# Fitting a minibinder to the methyltransferase RsmD

A lone tryptophan stands out on a patch of RsmD where helices and a strand bring together oily and charged side chains. This target, a 16S rRNA (guanine(966)-N(2))-methyltransferase from unclassified Acetobacteraceae, was paired with an 83-residue minibinder. Every structure and binding outcome here was computed, with no experiment behind it.

Target sequence: MSLRISGGSFKNLHLNTPPGRETRPTSERARSAIFDMLRFASWGGETLFTGTVLDGFAGTGALGLEALSRGCASAYFFEKNAKALKALTMNIERCKMAEKVRLFASDILRPPIFKKSWGMPLPNLIFLDPPYGKNLIPKSLAALKKAGWLEHPDLLIVGETGEDEIFKNVLSADNLLEERRFGAAMVRFWHPNKS

Starting binder: MKAKLSEEDFERILKIIMSVFDENEDGGGGEIPPDFLSKLYRVKNNRKKLAKKLKELEPLMSEKYKEELREILKNYKFSKKSQ

Predicted complex (target, then binder):
Amino acid sequence: MSLRISGGSFKNLHLNTPPGRETRPTSERARSAIFDMLRFASWGGETLFTGTVLDGFAGTGALGLEALSRGCASAYFFEKNAKALKALTMNIERCKMAEKVRLFASDILRPPIFKKSWGMPLPNLIFLDPPYGKNLIPKSLAALKKAGWLEHPDLLIVGETGEDEIFKNVLSADNLLEERRFGAAMVRFWHPNKS
Amino acid sequence: MKAKLSEEDFERILKIIMSVFDENEDGGGGEIPPDFLSKLYRVKNNRKKLAKKLKELEPLMSEKYKEELREILKNYKFSKKSQ
């Protein structure tokens, strides 16, 4: 399977993918549509692409690397799977982004406590694209909140689930900006720190 | 003939590296420098180069980790896939 960056500074760069596992990568077309929404929707804007992104279930890094290509200054990646880590590190190298990246080869359900001493800001954009059907988005958000990662006042979260996954108790309905179907996936957008 | 390390043994090496960085880093739990990891993957199927790359971490390793890495590196096998 071959993926490529769909826009920005690294448009058309091909990404390595891990062999064998049934993890569905977000398609280039779906990813492009998500990023168009982030830029052009009434709740979005180009300022989303001036800060720091967190890619919480990185896989190949397609979402985080797309955000960097479109202007984000830096990125945090979480990925614990060894085959995915191989693809991710090769992709970061191909994009020449190693100096803008902090990579955690660990479970986002047990993130480190956020440290200002790292010299990279709190993320203002977070992608959560976990394996479907395991209720991992609510668990990830709880863990990230406890560890101090969700404190950016303009934080926007993008969460992807399968179409059958119930998703109602993690964030207030007042914080939900939009829901959109992309194939078999449901993508949701939140501003958790705005009233 | 080319020597190869099994996927399972390379994963054991990664876990040791993660533990070494966790025990000796102010960079945060579980962090691995992407440049180091990328170079490690590039040399994983060359026993001599892999051993050399891992030696860069030896000043940070307990004797337990050093022994475990030596045992893993003994598992390199020559492959008949060089057809």

In the starting model, a binder loop lay along the target's strand, and the binder's second helix rested against a target helix. Each trial mutated the working design, meaning the best binder so far.

## Trial 1: E7F and Y41R

Binder E7, in the first helix, had no steady target contact. Y41, in the second, leaned on target K86 and hydrogen-bonded to its backbone.

Think of this pair as a predicted downgrade to binding. The variant could not be placed reliably and was dropped. An arginine near the positive K86 may have been unwelcome, though neither mutation was tested alone.

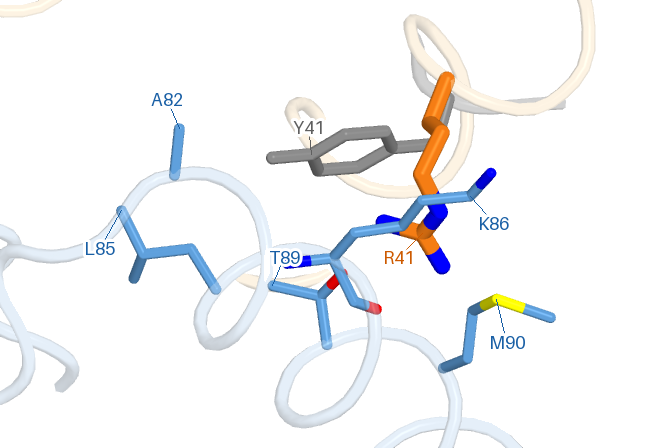
Y41R laid onto the earlier pose near target K86 and T89, with the old side chain gray, the new one orange and target residues blue. Here and below, any dashes link polar atoms that lie close in one sampled model; the text counts only contacts that most of the models share.

## Trial 2: E7R and R42E

Both mutations reversed a binder charge. E7 had no regular partner, while R42, in the second helix, formed a salt bridge with target E93.

The variant was predicted to associate less readily than the working design, and its pose was uncertain. Plausibly, E42 turned an attraction to E93 into a repulsion.

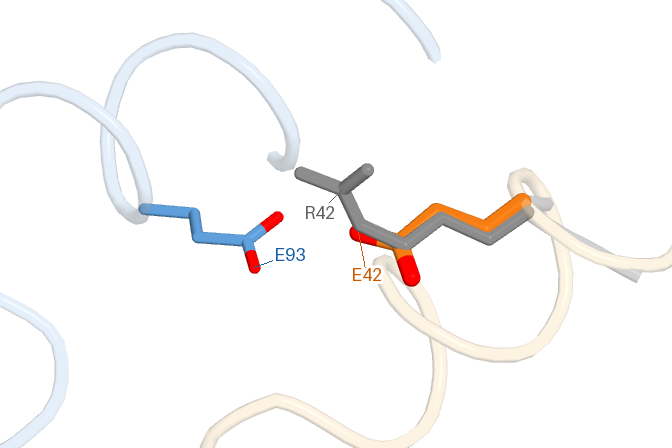
R42E overlaid on the earlier pose beside target E93.

## Trial 3: E7K and I32S

Binder E7 changed along with loop residue I32, which rested on target A105 and shared a backbone hydrogen bond with target L103.

Following these mutations, the binder was expected to hold less tightly, and no dependable pose emerged. Serine can make the same backbone bond, so lost hydrophobic packing was a likelier cause. Position 7 had changed in every trial so far, however, and could have shared the blame.

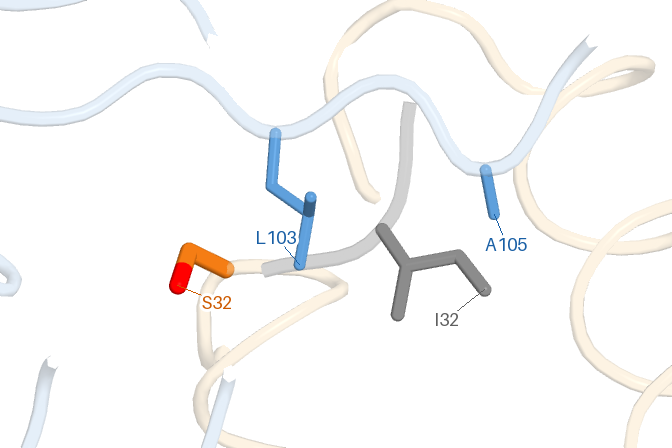
I32S superimposed on the earlier pose with target L103 and A105.

## Trial 4: K15E and E31A

Binder K15, in the first helix, made no lasting contact. E31, in the loop, lay against target R102 and F104 and formed a salt bridge with the arginine.

Predicted binding after these mutations was stronger, and both entered the working design. A31 still touched R102 and F104, while E15 found no partner. The contacts did not explain the gain: the salt bridge vanished, binder G30 lost its backbone bond to target A105, and binder D35 ended up near the similarly charged target E93.

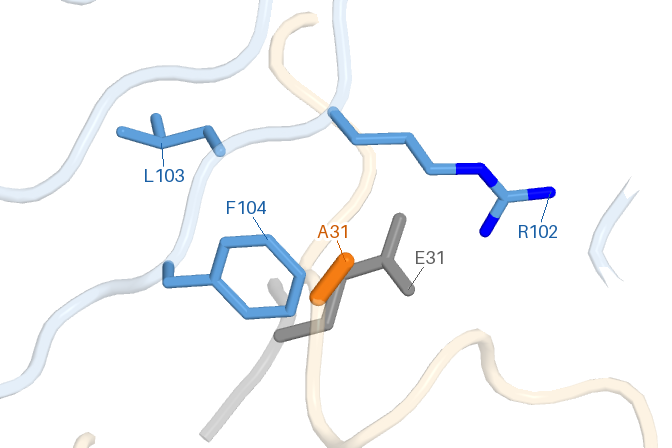
E31A beside target R102, L103 and F104.

## Trial 5: A31I and Y41F

Binder A31 sat against target R102 and F104. Binder Y41 now touched target L85 and K86 and hydrogen-bonded to the backbone of A82.

Consider this pair a setback for modelled binding. I31 met target F104 and the tryptophan, W118, while F41 lay on K86 and T89. Binder P34 lost touch with target I92. Extra bulk in the loop or a reseated ring at 41 might have disturbed the fit.

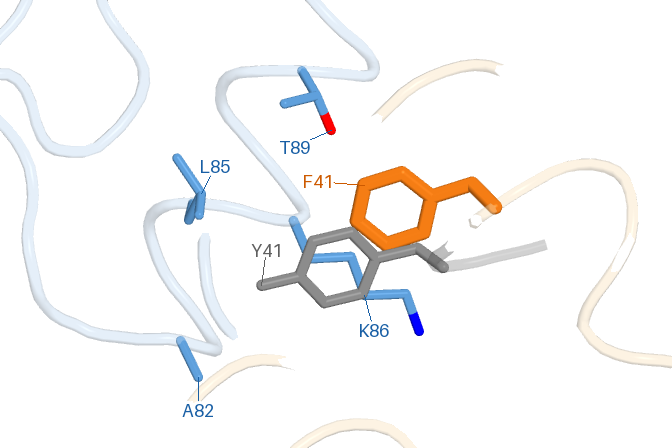
Y41F among target A82, L85, K86 and T89.

## Trial 6: G28N

Binder G28, in the loop, only brushed target R102, F104 and W118.

Think of G28N as neutral for predicted binding; it was not kept. The asparagine hydrogen-bonded to R102 through both backbone and side chain, and binder E11 and M18 reached target K83 and K80, respectively. Binder Y41 lost its bond to target A82, so gains and losses may have cancelled.

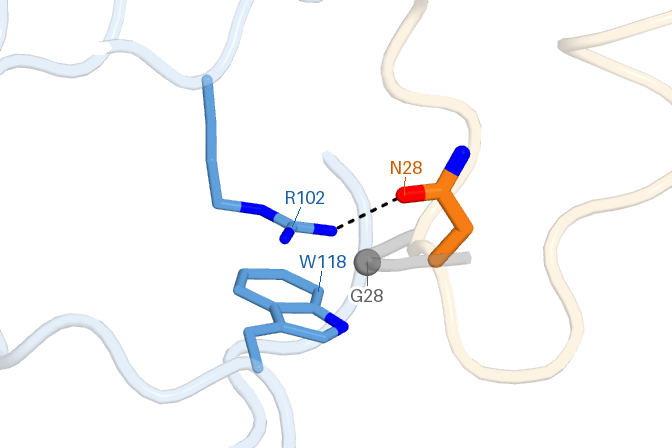
G28N with target R102 and W118.

## Trial 7: M18Y and A31D

Binder M18, in the first helix, pressed against target A105, and A31 against target R102 and F104.

The variant was computed to associate far less readily than the working design, with no trustworthy pose. A rigid tyrosine may not have fitted where flexible methionine did, or aspartate may have been costly to bury against F104.

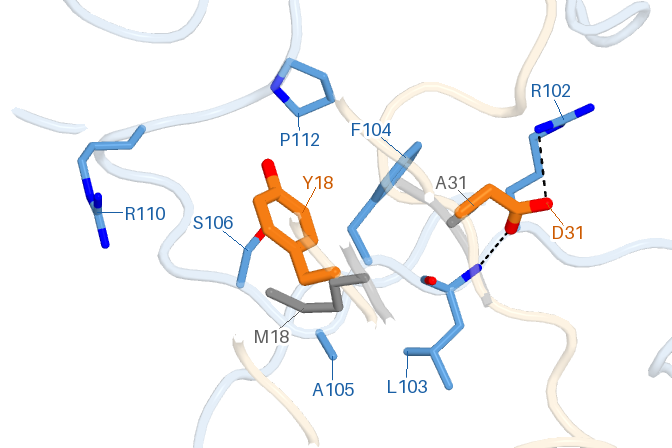
M18Y and A31D near target R102, F104, A105 and S106.

## Trial 8: G30V and L37N

Binder G30, in the loop, grazed target L103 and F104. L37, in the second helix, nestled against target T89.

Following these mutations, the binder was predicted to hold much less tightly, and its position was unresolved. Valine could have restricted a loop that relied on glycine's flexibility, while asparagine put a polar group into a largely hydrophobic spot.

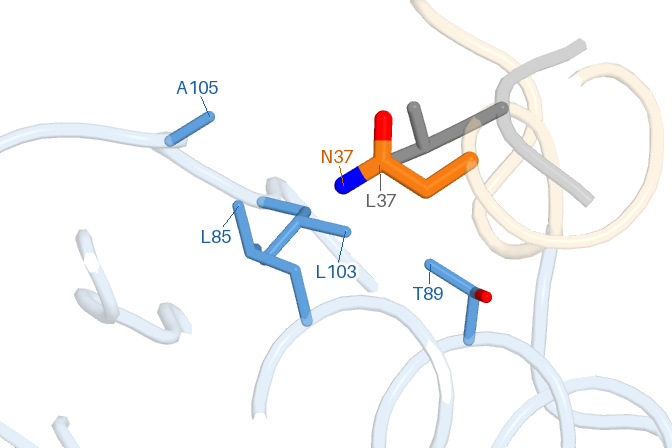
L37N laid onto the earlier pose among target L85, T89, L103 and A105.

## Trial 9: G27S and D35S

Binder G27, in the loop, had no stable contact. D35, in the second helix, sat near another negative charge, target E93.

Modelled binding after these mutations was about the same, and the working design stood. The backbone of S27 hydrogen-bonded to target R102, and S35 scarcely reached E93. The neighboring like charges had perhaps cost little.

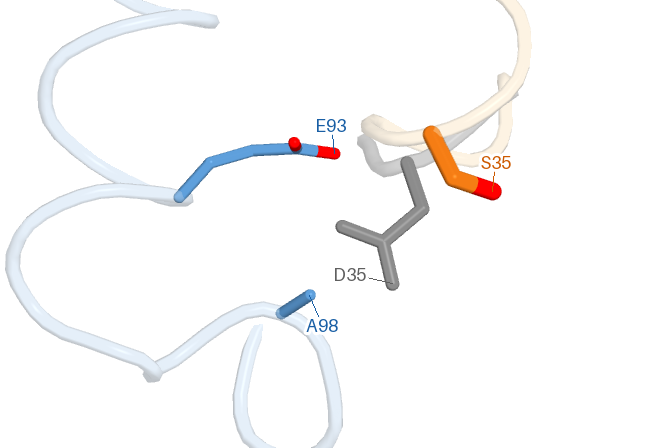
D35S near target E93 and A98.

## Trial 10: L37R and Y41L

In the binder's second helix, L37 touched target T89, while Y41 met L85, K86 and the backbone of A82.

Consider this combination a large loss for predicted binding. It yielded no reliable pose. Burying a charged arginine near target L85 and L103 was a plausible cause, but this trial could not separate the mutations.

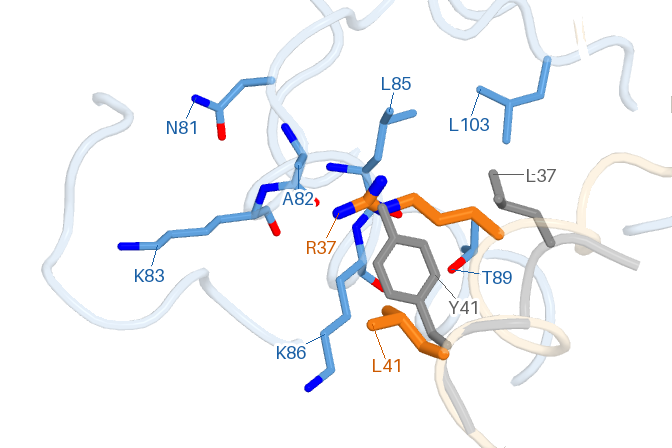
L37R and Y41L overlaid on the earlier pose near target A82, L85, K86, T89 and L103.

## Trial 11: L37W and Y41T

The same binder positions changed again: L37, against target T89, grew larger, and Y41, against target L85 and K86, shrank.

Think of this pair as a steep downgrade to computed binding. No convincing placement emerged. Tryptophan may have been too bulky, and threonine, a poor helix former, may have offered too little surface.

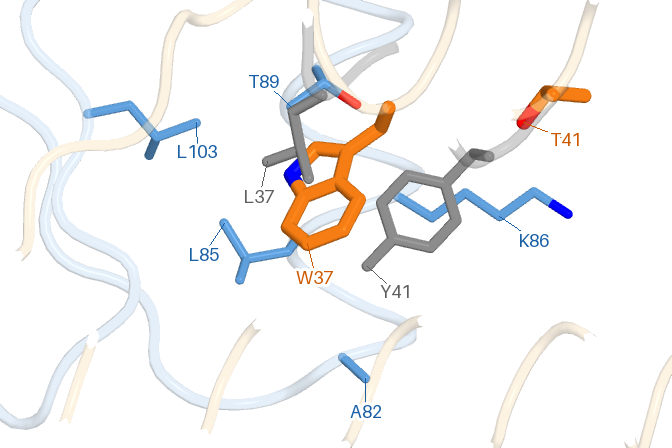
L37W and Y41T with target A82, L85, K86, T89 and L103.

## Trial 12: L37F

Binder L37, resting on target T89, changed alone.

The variant was predicted to associate less readily than the working design. F37 touched target L85 as well as T89, and the binder's first helix gained contacts, including a salt bridge from E11 to target K83. Binder Y41 lost its bond to target A82. The ring may have nudged its neighbors into a poorer fit despite the added contacts.

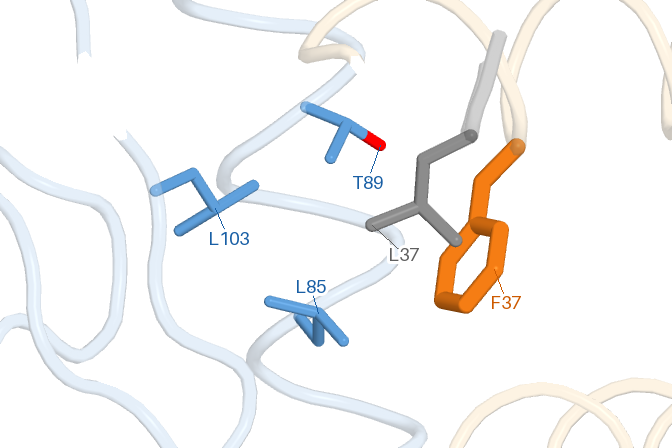
L37F beside target L85, T89 and L103.

## Trial 13: E11L and A31F

Binder E11, in the first helix, skimmed target A82, while A31 lay on target R102 and F104.

Following these mutations, the binder was expected to grip less tightly. L11 only brushed target K80, and F31 kept the same partners as alanine. The contacts offered no clear cause, though the result fitted a preference for something small at 31.

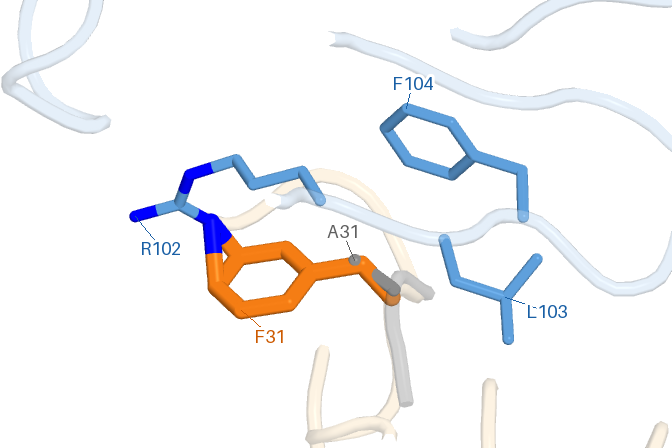
A31F against target R102, L103 and F104.

## Trial 14: P34I

Binder P34, early in the second helix, touched target I92, A98 and V101.

Predicted binding after P34I was stronger, and it joined the working design. Isoleucine kept those partners and added target E93 and L103, probably filling this mostly hydrophobic patch better. Elsewhere, binder E7 gained packing and a salt bridge with target K83, and binder E11 bonded to the backbone of target A82. Binder R42 lost its bridge to E93.

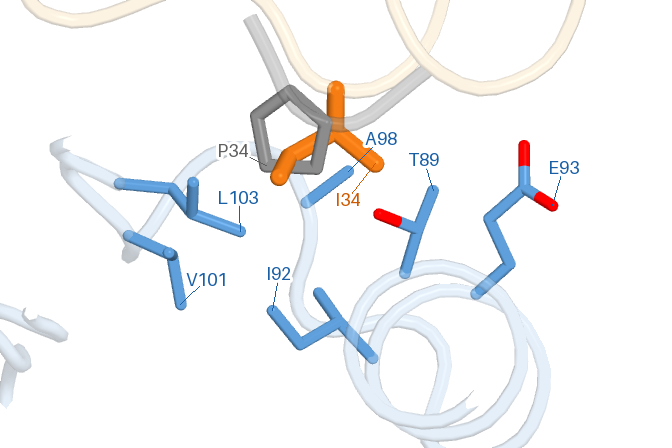
P34I among target I92, E93, A98, V101 and L103.

## Trial 15: F10L

Binder F10, in the first helix, rested against target A82.

Consider F10L a step backward for modelled binding. Leucine made no steady contact, and the newly formed links from binder E7 and E11 disappeared. The larger ring may have helped seat the first helix.

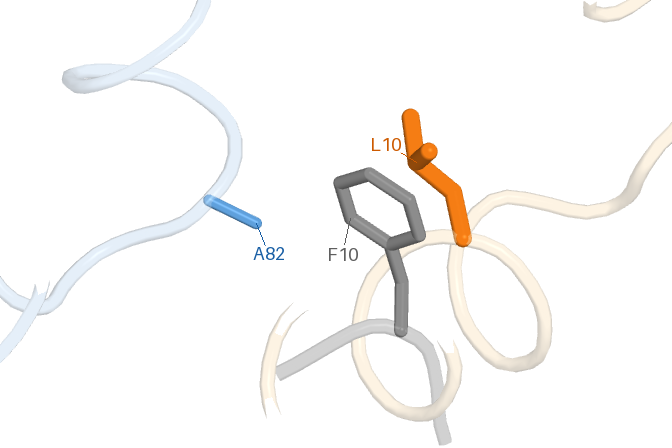
F10L next to target A82.

## Trial 16: Y41L and K48D

Binder Y41 lay against target A82, L85 and K86, hydrogen-bonding to the A82 backbone. Binder K48, in the third helix, had no consistent contact.

Think of this pair as a predicted upgrade to binding; both mutations were kept. The pose shifted, with L41 on target K86 and T89 and D48 still unengaged. Binder E7 moved its salt bridge from target K83 to K86, E11 traded its A82 bond for packing against K83, and M18 reached target K80.

A smaller side chain at 41 may have let the helices settle, although K48D could have contributed. In hindsight, L37R looked the likelier culprit in trial 10.

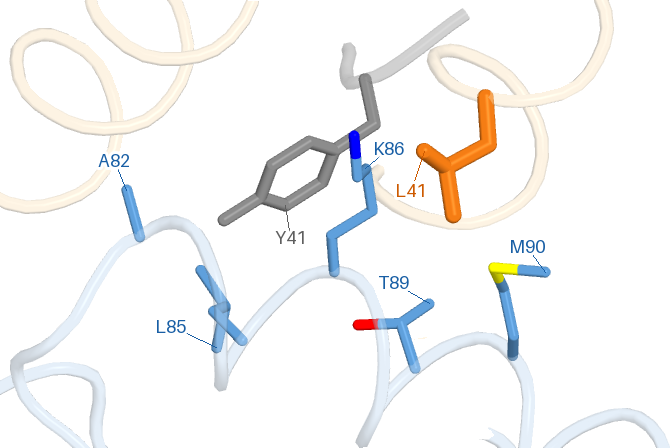
Y41L with target A82, L85, K86, T89 and M90.

## Trial 17: L14P and E15G

In the binder's first helix, L14 lightly touched target A82 and K86, and E15 grazed A82.

The variant was predicted to associate far less readily, had no credible pose and was discarded. Proline and glycine both destabilize helices, so the damage was probably to the binder's own structure.

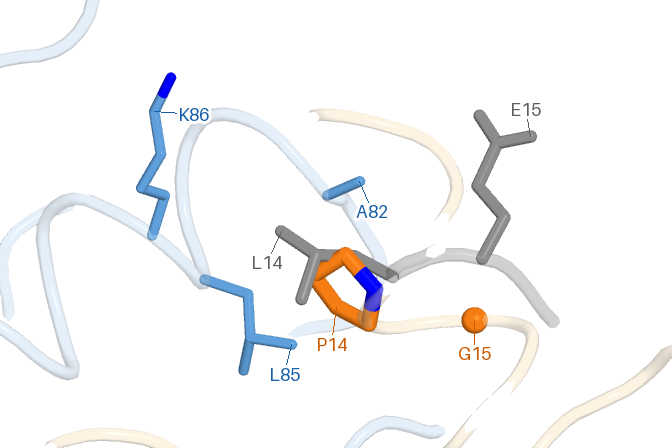
L14P and E15G superimposed on the earlier pose near target A82, L85 and K86.

## The final design

The best design came from trial 16 and carried K15E, E31A, P34I, Y41L and K48D. It was predicted to bind far better than the start, with a confidently modelled interface.

Final binder: MKAKLSEEDFERILEIIMSVFDENEDGGGGAIPIDFLSKLLRVKNNRDKLAKKLKELEPLMSEKYKEELREILKNYKFSKKSQ

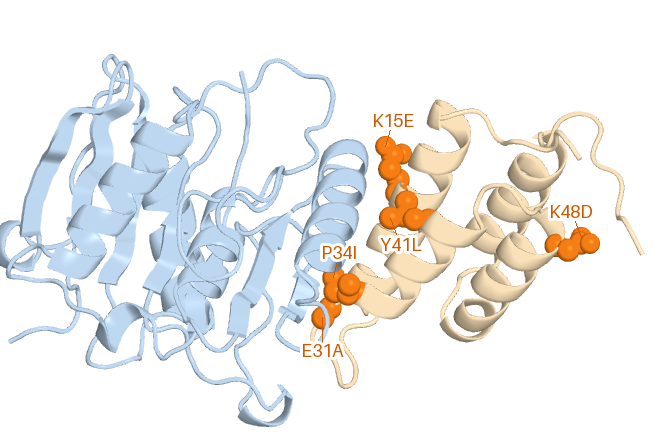
The whole final complex, with the target pale blue, the binder pale orange and side chains that differ from the start as orange spheres.

## What this target wants from a binder

The predictions favored medium-sized, branched hydrophobic side chains along the binder's second helix: I34 against target I92, A98, V101 and L103, L37 against L85 and T89, and L41 against K86 and T89. Of the retained mutations, only P34I was tested alone.

Along the target's strand, they favored a small binder residue at 31, facing F104, and a hydrophobic I32, backbone-bonded to L103. In the binder's first helix, aromatic F10 rested on target K86 and flexible M18 spanned target K80, N81, A82, L85 and A105. Polar contacts completed the final model, with binder E7 bridging to target K86, and binder S38 and R42 engaging target E93.

The predictions argued against polar or aromatic residues at binder position 37 and a smaller side chain at 10. Paired mutations also cast doubt on bulk at 31, serine at 32, negative charge at 42 and helix breakers at 14 and 15. Extra hydrogen bonds to target R102 brought no clear predicted benefit, so the size and fit of the hydrophobic side chains appeared to matter more.